An arginine on a loop of the target meets two aspartates and a tyrosine from the first helix of a 94-residue minibinder. The target is an NADH:ubiquinone oxidoreductase intermediate-associated protein 30 domain-containing protein from Prymnesiophyceae. Nothing here is measured: structures and binding outcomes alike are computed.

Target: MRLVPTLASRGVVHLASAALAATMLASSYSSASARTVVDFSAPSTAAAFAAVDDRVMGGASTSRVVHEDGAALFEGNLIVEGGGFASVRYLGEISLSPEAEALSLEARSDGRKGYKLTLNSAAAPQGVSYQLVLPQLDEGAPFERLRLPLADFKPSLRGRPATDAPPLRAADVRGLGLMLSRYESGGGIKEPIAPGSFQLRLRRLAEAESELAINGRRWVNPQ

Starting binder: MLDIDEEYDEALDLLRELKKNGVKIEIKIDVEPLEEDDVPVTVEASDEDAEKFGEKLSEAEEILNDLFSQLDTPDEKQNLFQSLAEDIVDIKEE

In silico complex, binder last:
Amino acid sequence: MRLVPTLASRGVVHLASAALAATMLASSYSSASARTVVDFSAPSTAAAFAAVDDRVMGGASTSRVVHEDGAALFEGNLIVEGGGFASVRYLGEISLSPEAEALSLEARSDGRKGYKLTLNSAAAPQGVSYQLVLPQLDEGAPFERLRLPLADFKPSLRGRPATDAPPLRAADVRGLGLMLSRYESGGGIKEPIAPGSFQLRLRRLAEAESELAINGRRWVNPQ
Amino acid sequence: MLDIDEEYDEALDLLRELKKNGVKIEIKIDVEPLEEDDVPVTVEASDEDAEKFGEKLSEAEEILNDLFSQLDTPDEKQNLFQSLAEDIVDIKEE
């Protein structure tokens, strides 16, 4: 049995879906901007980072965070002889809503692979760092908003995966760091990171909206 | 076999004790030539401090090198180096 007016039903659904998608895009922009975790546009934010580079133990790498043009710049020089890492840690505390599932990072890159964001958790043993290799961004591209699911951060302890560490929960997040190192196998990186100057520009770390299953609804939850 | 975390904590305790006694410690790590049987870690101090604290300096150096010997890959050794750097900065600031 075939009903003749199926075209009108499909037309209405398509129009509703397009209108809903436009509405969800507007809501996504508002939601993302409402919950800042770290405002890198503030000069005081850059001043609250302290460098921890391979120089502590005989290397020559340098790094810092400086404020320029409404952004924080994680920048420096990676020297691979005797070391080959540069890192900074945020001296303040961060906190997330208990329901947060991901972070949103506004970043502009020099094109390097291997930048890493690290988080510390009040629920993990001291020394555990939850680490995520950032997606590579094209050199010279405008600021992009990266979605960083908390579930993708991998716990590390003293050189090894910390397989006994608890899952990273938003309510437990406290600390933040950034790093670049010569040897990094995360994120599909198979070659040592090239030495030399580096610069990662950051504007805002915020909570991201939850992803919803697209196939289970008539609308799309925008990133 | 020693637990890597127990050895790590023991190394940090030795470094804290040396700092408490006023020893200026220079630690050098080189992860790149680890494939050539070179030890990655050297712990040094002044001749005067080495005479007074040589057992602890040598013990710290031995433990640190043992930590690196337990790791298989350059990226694991690099991560250990980074972890030590953070903790040593914290010790120096306390």
């Amino acid at each position: 049995m075939r009903l003749v007016p199926t075209l009108a039903s499909r037309g209405v659904v398509h129009l509703a879906s397009a209108a809903l998608a436009a509405t969800m895009l507007a809501s996504s922009y508002s939601s993302a901007s409402a919950r800042t975790v770290v405002d890198f546009s503030a000069p005081s934010t850059a001043a609250a980072f302290a460098a921890v580079d391979d120089r502590v133990m005989g290397g020559a790498s340098t790094s810092r965070v400086v404020h320029e043009d409404g952004a924080a710049l994680f920048e420096g020089n990676l020297i691979v002889e005797g070391g080959g890492f540069a890192s900074v840690r945020y001296l303040g505390e961060i906190s997330l809503s208990p329901e947060a599932e991901a972070l949103s990072l506004e970043a502009r890159s020099d094109g390097r692979k291997g930048y890493k964001l690290t988080l510390n958790s009040a629920a993990a043993p001291q020394g555990v760092s939850y680490q995520l290799v950032l997606p590579q961004l094209d050199e010279g591209a405008p600021f992009e908003r990266l979605r960083l699911p908390l579930a993708d951060f991998k716990p590390s302890l003293r050189g090894r995966p910390a397989t006994d560490a608890p899952p990273l929960r938003a309510a437990d997040v406290r600390g933040l760091g950034l790093m670049l190192s010569r040897y990094e196998s995360g994120g599909g990186i198979k070659e040592p990171i090239a030495p030399g100057s580096f610069q990662l520009r950051l504007r805002r770390l915020a909570e991201a909206e939850s992803e919803l299953a697209i196939n289970g609804r008539r609308w799309v939850n925008p990133q | 076999m020693l637990d890597i975390d127990e050895e790590y904590d023991e190394a940090l305790d030795l470094l804290r004790e040396l700092k408490k006694n006023g020893v200026k410690i220079e630690i050098k790590i080189d992860v790149e030539p680890l494939e050539e049987d070179d030890v990655p870690v050297t712990v040094e101090a002044s001749d005067e401090d080495a005479e007074k604290f040589g057992e602890k300096l040598s013990e710290a150096e031995e433990i640190l090198n043992d930590l690196f010997s337990q790791l298989d890959t350059p990226d694991e050794k690099q991560n250990l180096f980074q972890s030590l750097a953070e903790d040593i900065v914290d010790i120096k600031e306390e």

That arginine is target R158. Elsewhere, the binder's first strand pairs with target M57, and its third helix runs past target Y183, F85 and R89. Each mutant is made from the running best, initially the starting binder. Substituted positions are always the binder's, and the residues they touch are the target's.

Binder N79 touches target G159, and Q82 touches F85 and M179. Is N to D at position 79, with Q to W at position 82, likely to harm binding?

No, it is predicted to be neutral, and neither substitution is kept. The contacts persist, while W82 also reaches S129 and hydrogen-bonds to S87, suggesting room for a large ring.

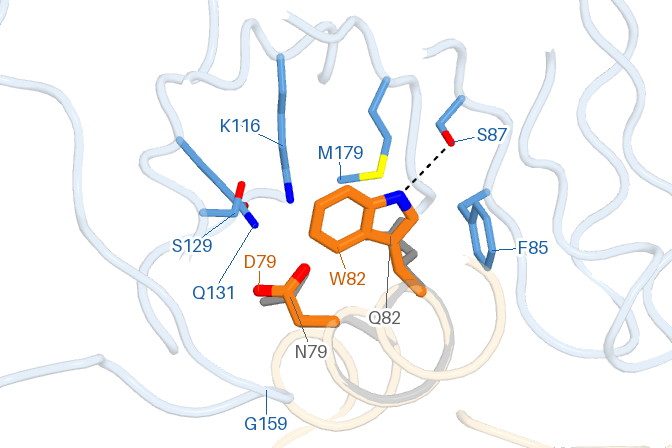
Q to W at position 82 and N to D at position 79, with old side chains gray, new ones orange, and target residues including F85, S87 and G159 blue. In every panel, a dashed line is a polar contact in that particular model; the discussion ignores those that don't recur across predictions.

Binder D30 rests against target G82, and Q82 against F85 and M179. Up, down, or flat: how do D to L at position 30 and Q to L at position 82 affect predicted binding?

Down. L82 keeps both partners, but L30 disengages and binder E32 loses its salt bridge to R182, so the cost may lie in that binder loop.

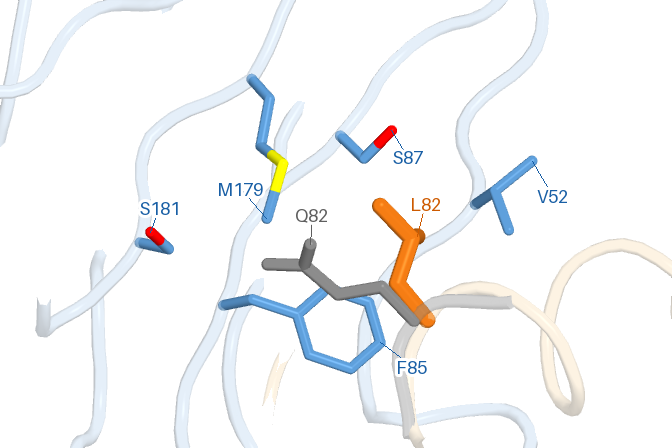
Q to L at position 82, beside target F85 and M179.

Binder D5 and E93 form salt bridges with R158 and R89, respectively. With D to T at position 5 and E to R at position 93, is the mutant predicted to bind less well than the running best?

Yes, less well. Both new residues only graze the target. Removing acidic partners from two arginines is a plausible cause.

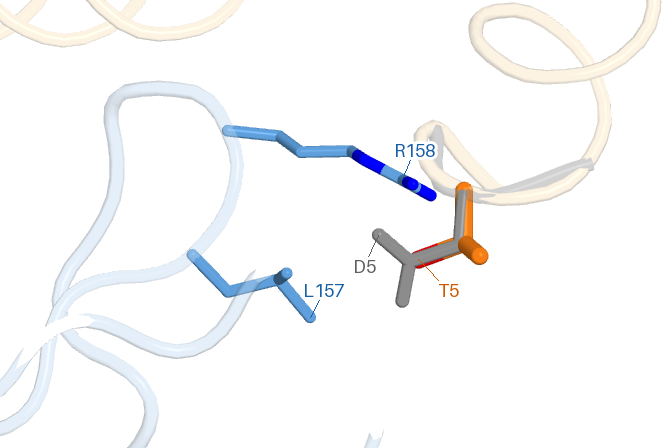
D to T at position 5, beside target L157 and R158.

Binder D75 contacts Y183, E184 and S185, while D90 pairs with R89. What is the predicted outcome of D to K at position 75 and D to A at position 90?

A reduction. K75 still hydrogen-bonds to S185, but A90 has no lasting contact, which may implicate the lost salt bridge.

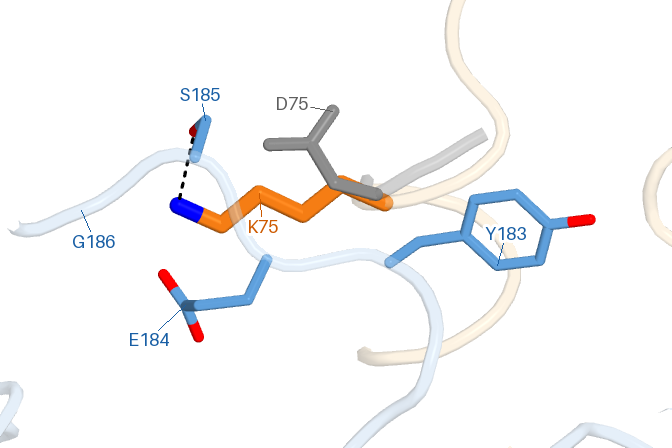
D to K at position 75, beside target Y183, E184 and S185.

Binder I27 and L84 both lean on M57. Up, down, or flat: predicted binding after I to G at position 27 and L to I at position 84?

Flat, so the running best stands. I84 loses contact, but G27 makes a backbone hydrogen bond with M57, and binder L15 and I25 now touch that methionine, perhaps compensating.

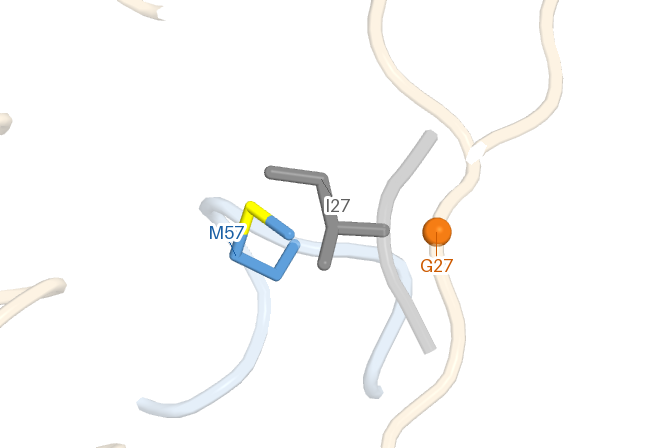
I to G at position 27 near target M57, with the old binder laid onto the new pose.

Binder I29 holds M57 through packing and a backbone hydrogen bond, while S83 grazes R158. Would I to Y at position 29 and S to W at position 83 damage the interface?

Yes, predicted binding suffers greatly. No reliable pose emerges, so crowding by either large ring is only a guess.

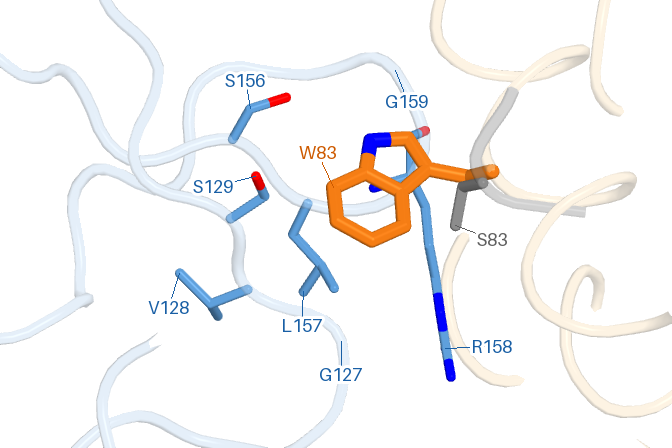
S to W at position 83, near target S156, L157 and R158.

Binder N79 sits against G159, and L80 against R158. Are N to S at position 79 and L to Q at position 80 likely to be harmful?

Yes, the predicted harm is large, and the binder cannot be placed with confidence. Leucine may supply a nonpolar surface that the arginine's stem, or the binder's own fold, needs.

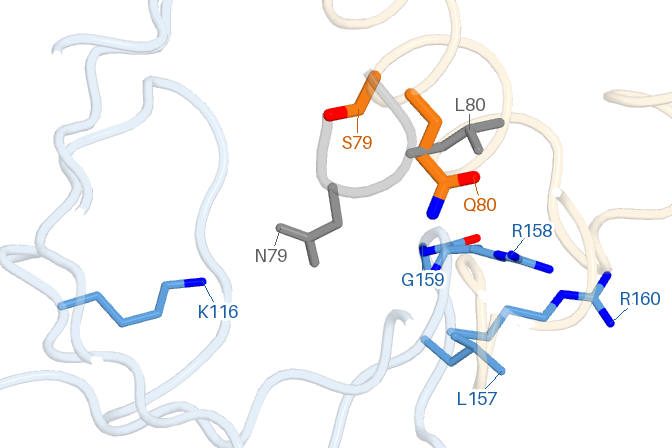
N to S at position 79 and L to Q at position 80, laid onto the earlier pose near target R158 and G159.

Binder D75 hydrogen-bonds to S185, and V89 touches V56. Do D to I at position 75 and V to Y at position 89 send predicted binding up, down, or leave it flat?

Down. I75 meets Y183 and K190, while Y89 lies against target V52 and R89. The lost hydrogen bond and reduced packing around V56 could each contribute.

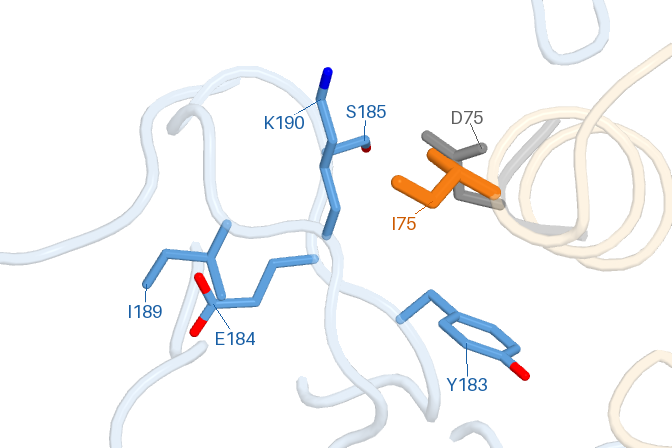
D to I at position 75, beside target Y183, S185 and K190.

Binder I4 touches R160, and Q78 hydrogen-bonds to the backbone of target G83 and G84. With I to Q at position 4 and Q to H at position 78, is binding expected to be weaker?

Yes, weaker. Q4 gains a hydrogen bond to R160, but H78 merely rests against G84, R182 and Y183. Glutamine's flexible amide probably suits this exposed backbone better.

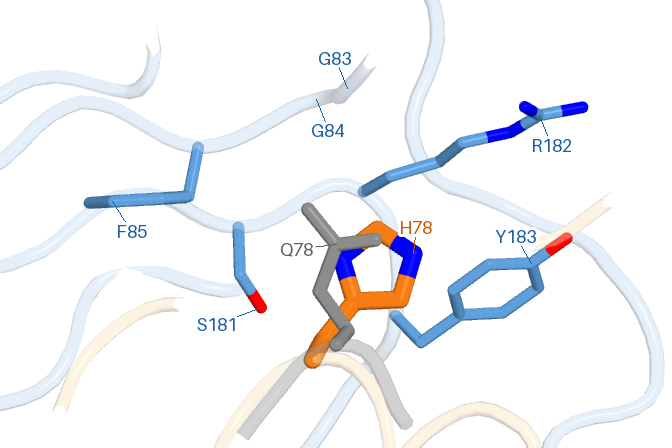
Q to H at position 78, beside target G83, G84 and Y183.

Binder I4 lies against R160, and E86 against V52. What is the modelled outcome of I to Y at position 4 and E to Y at position 86?

An improvement, and this mutant becomes the running best. Y4 retains R160 and hydrogen-bonds to the R158 backbone. Y86 covers target V52, R89 and M179 and hydrogen-bonds to S87. Each tyrosine combines packing with a polar contact, so either could be responsible.

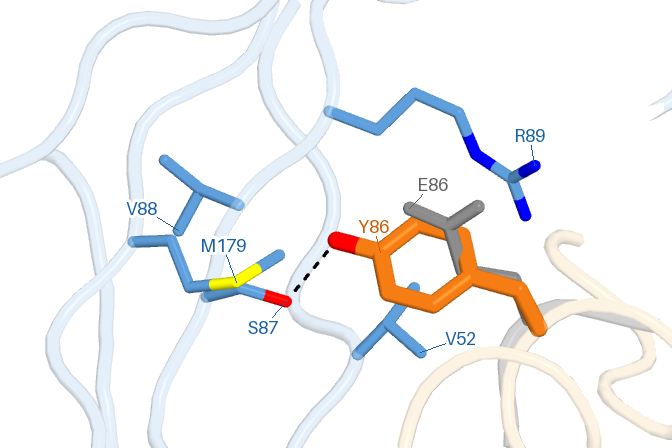
E to Y at position 86, beside target V52, S87, R89 and M179.

Binder E26 now touches G58, while A85 nestles among target V56, M57 and F85. Up, down, or flat: expected binding after E to R at position 26 and A to K at position 85?

Far down, with no dependable pose. A long, charged lysine probably fits poorly in the nonpolar space around alanine, though the arginine may also matter.

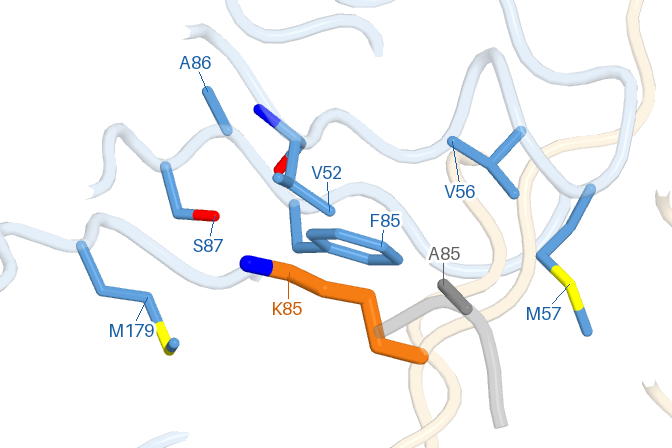
A to K at position 85, laid onto the earlier pose among target V56, M57 and F85.

Binder Y4 engages R158 and R160, while I25 brushes M57 and G58. Would Y to V at position 4 and I to Q at position 25 damage the interface?

Yes, binding is predicted to suffer. Q25 makes no stable contact, and V4 touches R160 but loses the hydrogen bond to R158, suggesting that tyrosine's reach and hydroxyl help.

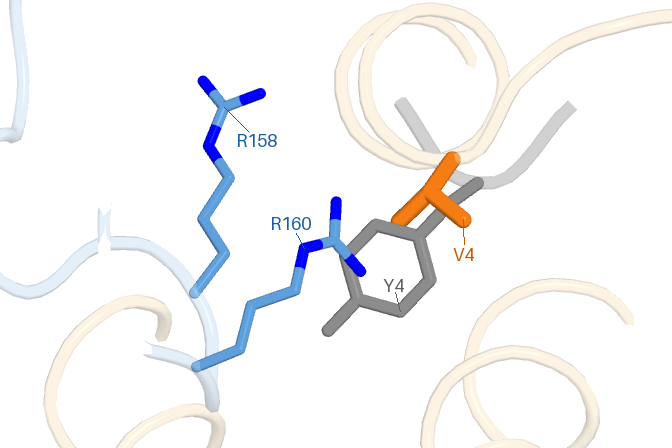
Y to V at position 4, beside target R158 and R160.

Binder K19 has no regular partner, while Q82 touches target F85 and hydrogen-bonds to S181. Are K to T at position 19 and Q to I at position 82 likely to hurt binding?

No, the prediction is neutral, and neither is kept. T19 stays unengaged, and I82 lies against F85 and M179, perhaps trading a hydrogen bond for nonpolar contact.

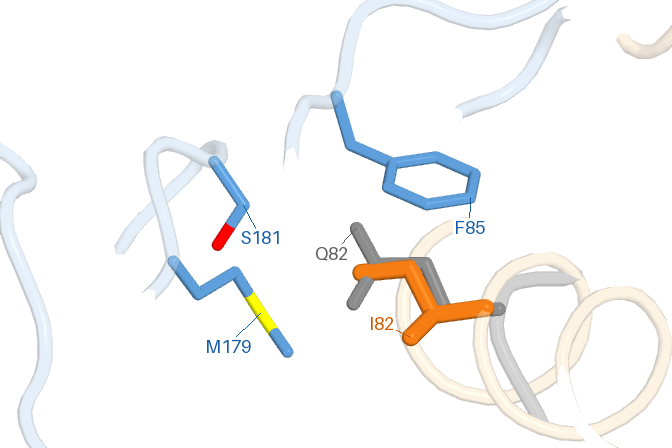
Q to I at position 82, beside target F85, M179 and S181.

Binder Y4 contacts R158 and R160, and D9 forms a salt bridge with R158. Up, down, or flat: how do Y to A at position 4 and D to Y at position 9 affect computed binding?

Down. A4 loses touch with the target. Y9 packs against R158 and hydrogen-bonds to it, apparently too little to replace both the charge pair and Y4.

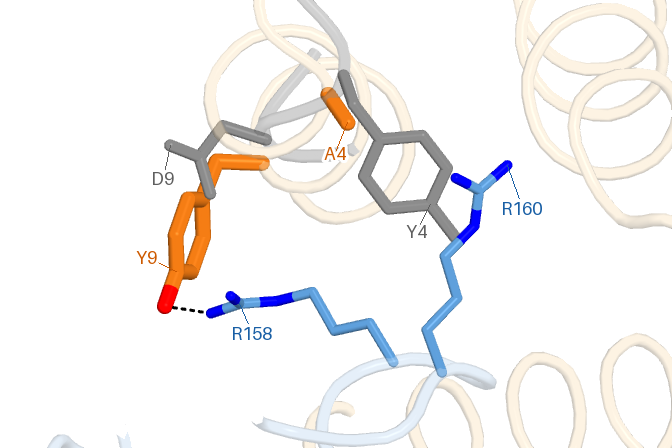
D to Y at position 9 and Y to A at position 4, beside target R158 and R160.

Binder D9 pairs with R158, while L84 now only skims M57. With D to Y at position 9 and L to S at position 84, is the mutant predicted to bind less well?

Yes, far less well, and its placement is uncertain. Y9 allows a pose in the preceding mutant, so suspicion falls on serine, which might weaken the binder's helix or core.

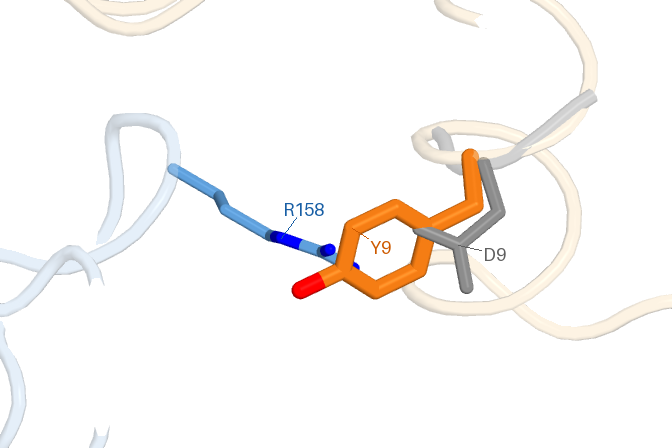
D to Y at position 9, laid onto the earlier pose beside target R158.

Binder D75 hydrogen-bonds to S185 and the E184 backbone, while E93 no longer has a consistent partner. What is the predicted outcome of D to E at position 75 and E to N at position 93?

An improvement, and both substitutions join the running best. E75 reaches Y183 and retains hydrogen bonds to S185, although it remains near the like charge of E184. N93 stays unengaged. Glutamate's extra length may help, but the binder's strand contacts also shift, with I29 replacing I27 in backbone pairing to M57.

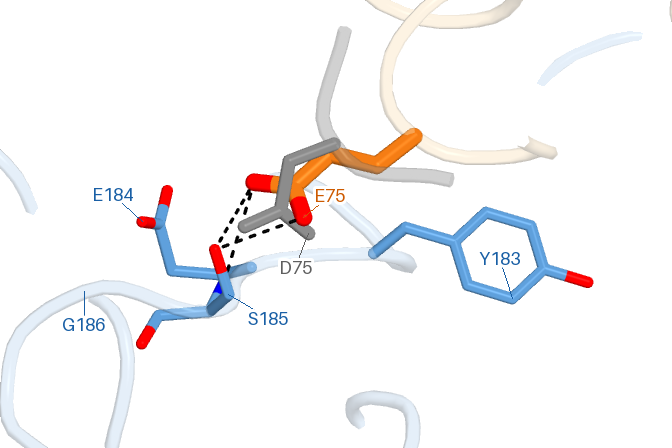
D to E at position 75, beside target Y183, E184 and S185.

Binder P74 touches Y183, and N79 touches G159. Up, down, or flat: modelled binding after P to L at position 74 and N to Q at position 79?

Flat, and neither is carried forward. Both contacts survive, and Q79 adds hydrogen bonds to Q131 and S156. The contacts do not explain the lack of gain.

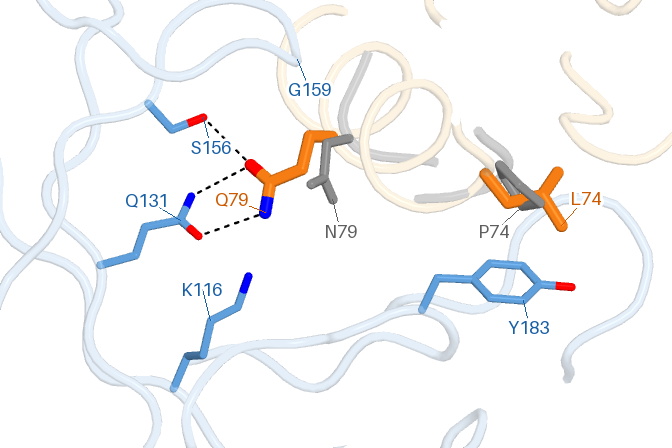
N to Q at position 79 and P to L at position 74, near target Q131, S156 and Y183.

Binder D5 holds R158 by a salt bridge and a backbone hydrogen bond, and N79 touches G159. Would D to N at position 5 and N to Q at position 79 damage the interface?

No, binding is expected to hold, leaving the running best unchanged. Q79 again reaches Q131 and S156. Unlike the earlier threonine, N5 hydrogen-bonds to R158, which may make the charge dispensable. Binder E75 loses its hydrogen bonds to S185, so those may be replaceable too.

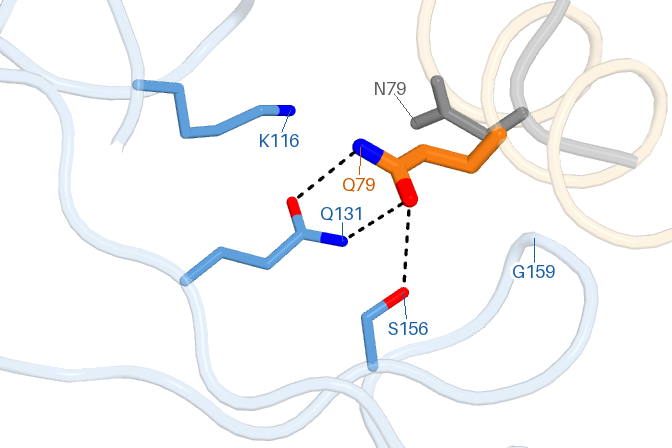
N to Q at position 79, beside target Q131, S156 and G159.

The best design overall carries I to Y at position 4, D to E at position 75, E to Y at position 86 and E to N at position 93. It is predicted to be far better than the start, with a confidently modelled interface.

Its sequence: MLDYDEEYDEALDLLRELKKNGVKIEIKIDVEPLEEDDVPVTVEASDEDAEKFGEKLSEAEEILNDLFSQLDTPEEKQNLFQSLAYDIVDIKNE

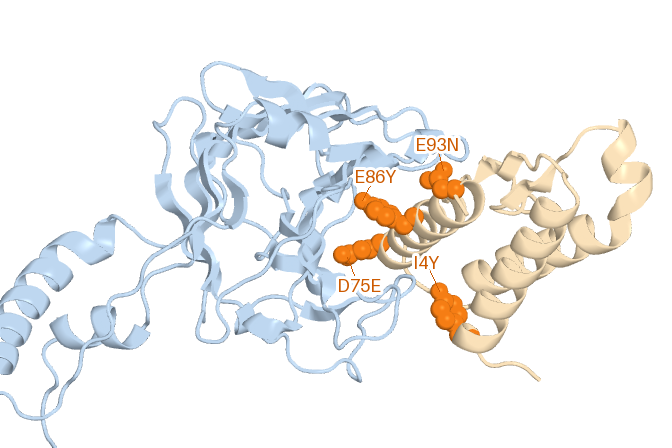
The final complex, with the target pale blue, the binder pale orange and side chains that differ from the start as orange spheres.

Because substitutions come in pairs, preferences at single positions remain inferences. Around target R158 and R160, the predictions favor tyrosine at binder position 4, aspartate or asparagine at 5, and aspartate at 9. Near target M57 and F85, they favor backbone pairing by the binder's strand and a nonpolar face that includes I29, F81 and a small A85. Target V52, S87 and R89 appear best served by tyrosine at binder position 86 and an acid at 90, and the target's Y183 loop by glutamate at 75 and glutamine at 78.

Binder positions 79 and 82 accept several side chains without predicted gain. The changes most worth avoiding are those found in mutants that lose a reliable pose: large rings at 29 and 83, polar replacements for the leucines at 80 and 84, and a long, charged side chain at 85.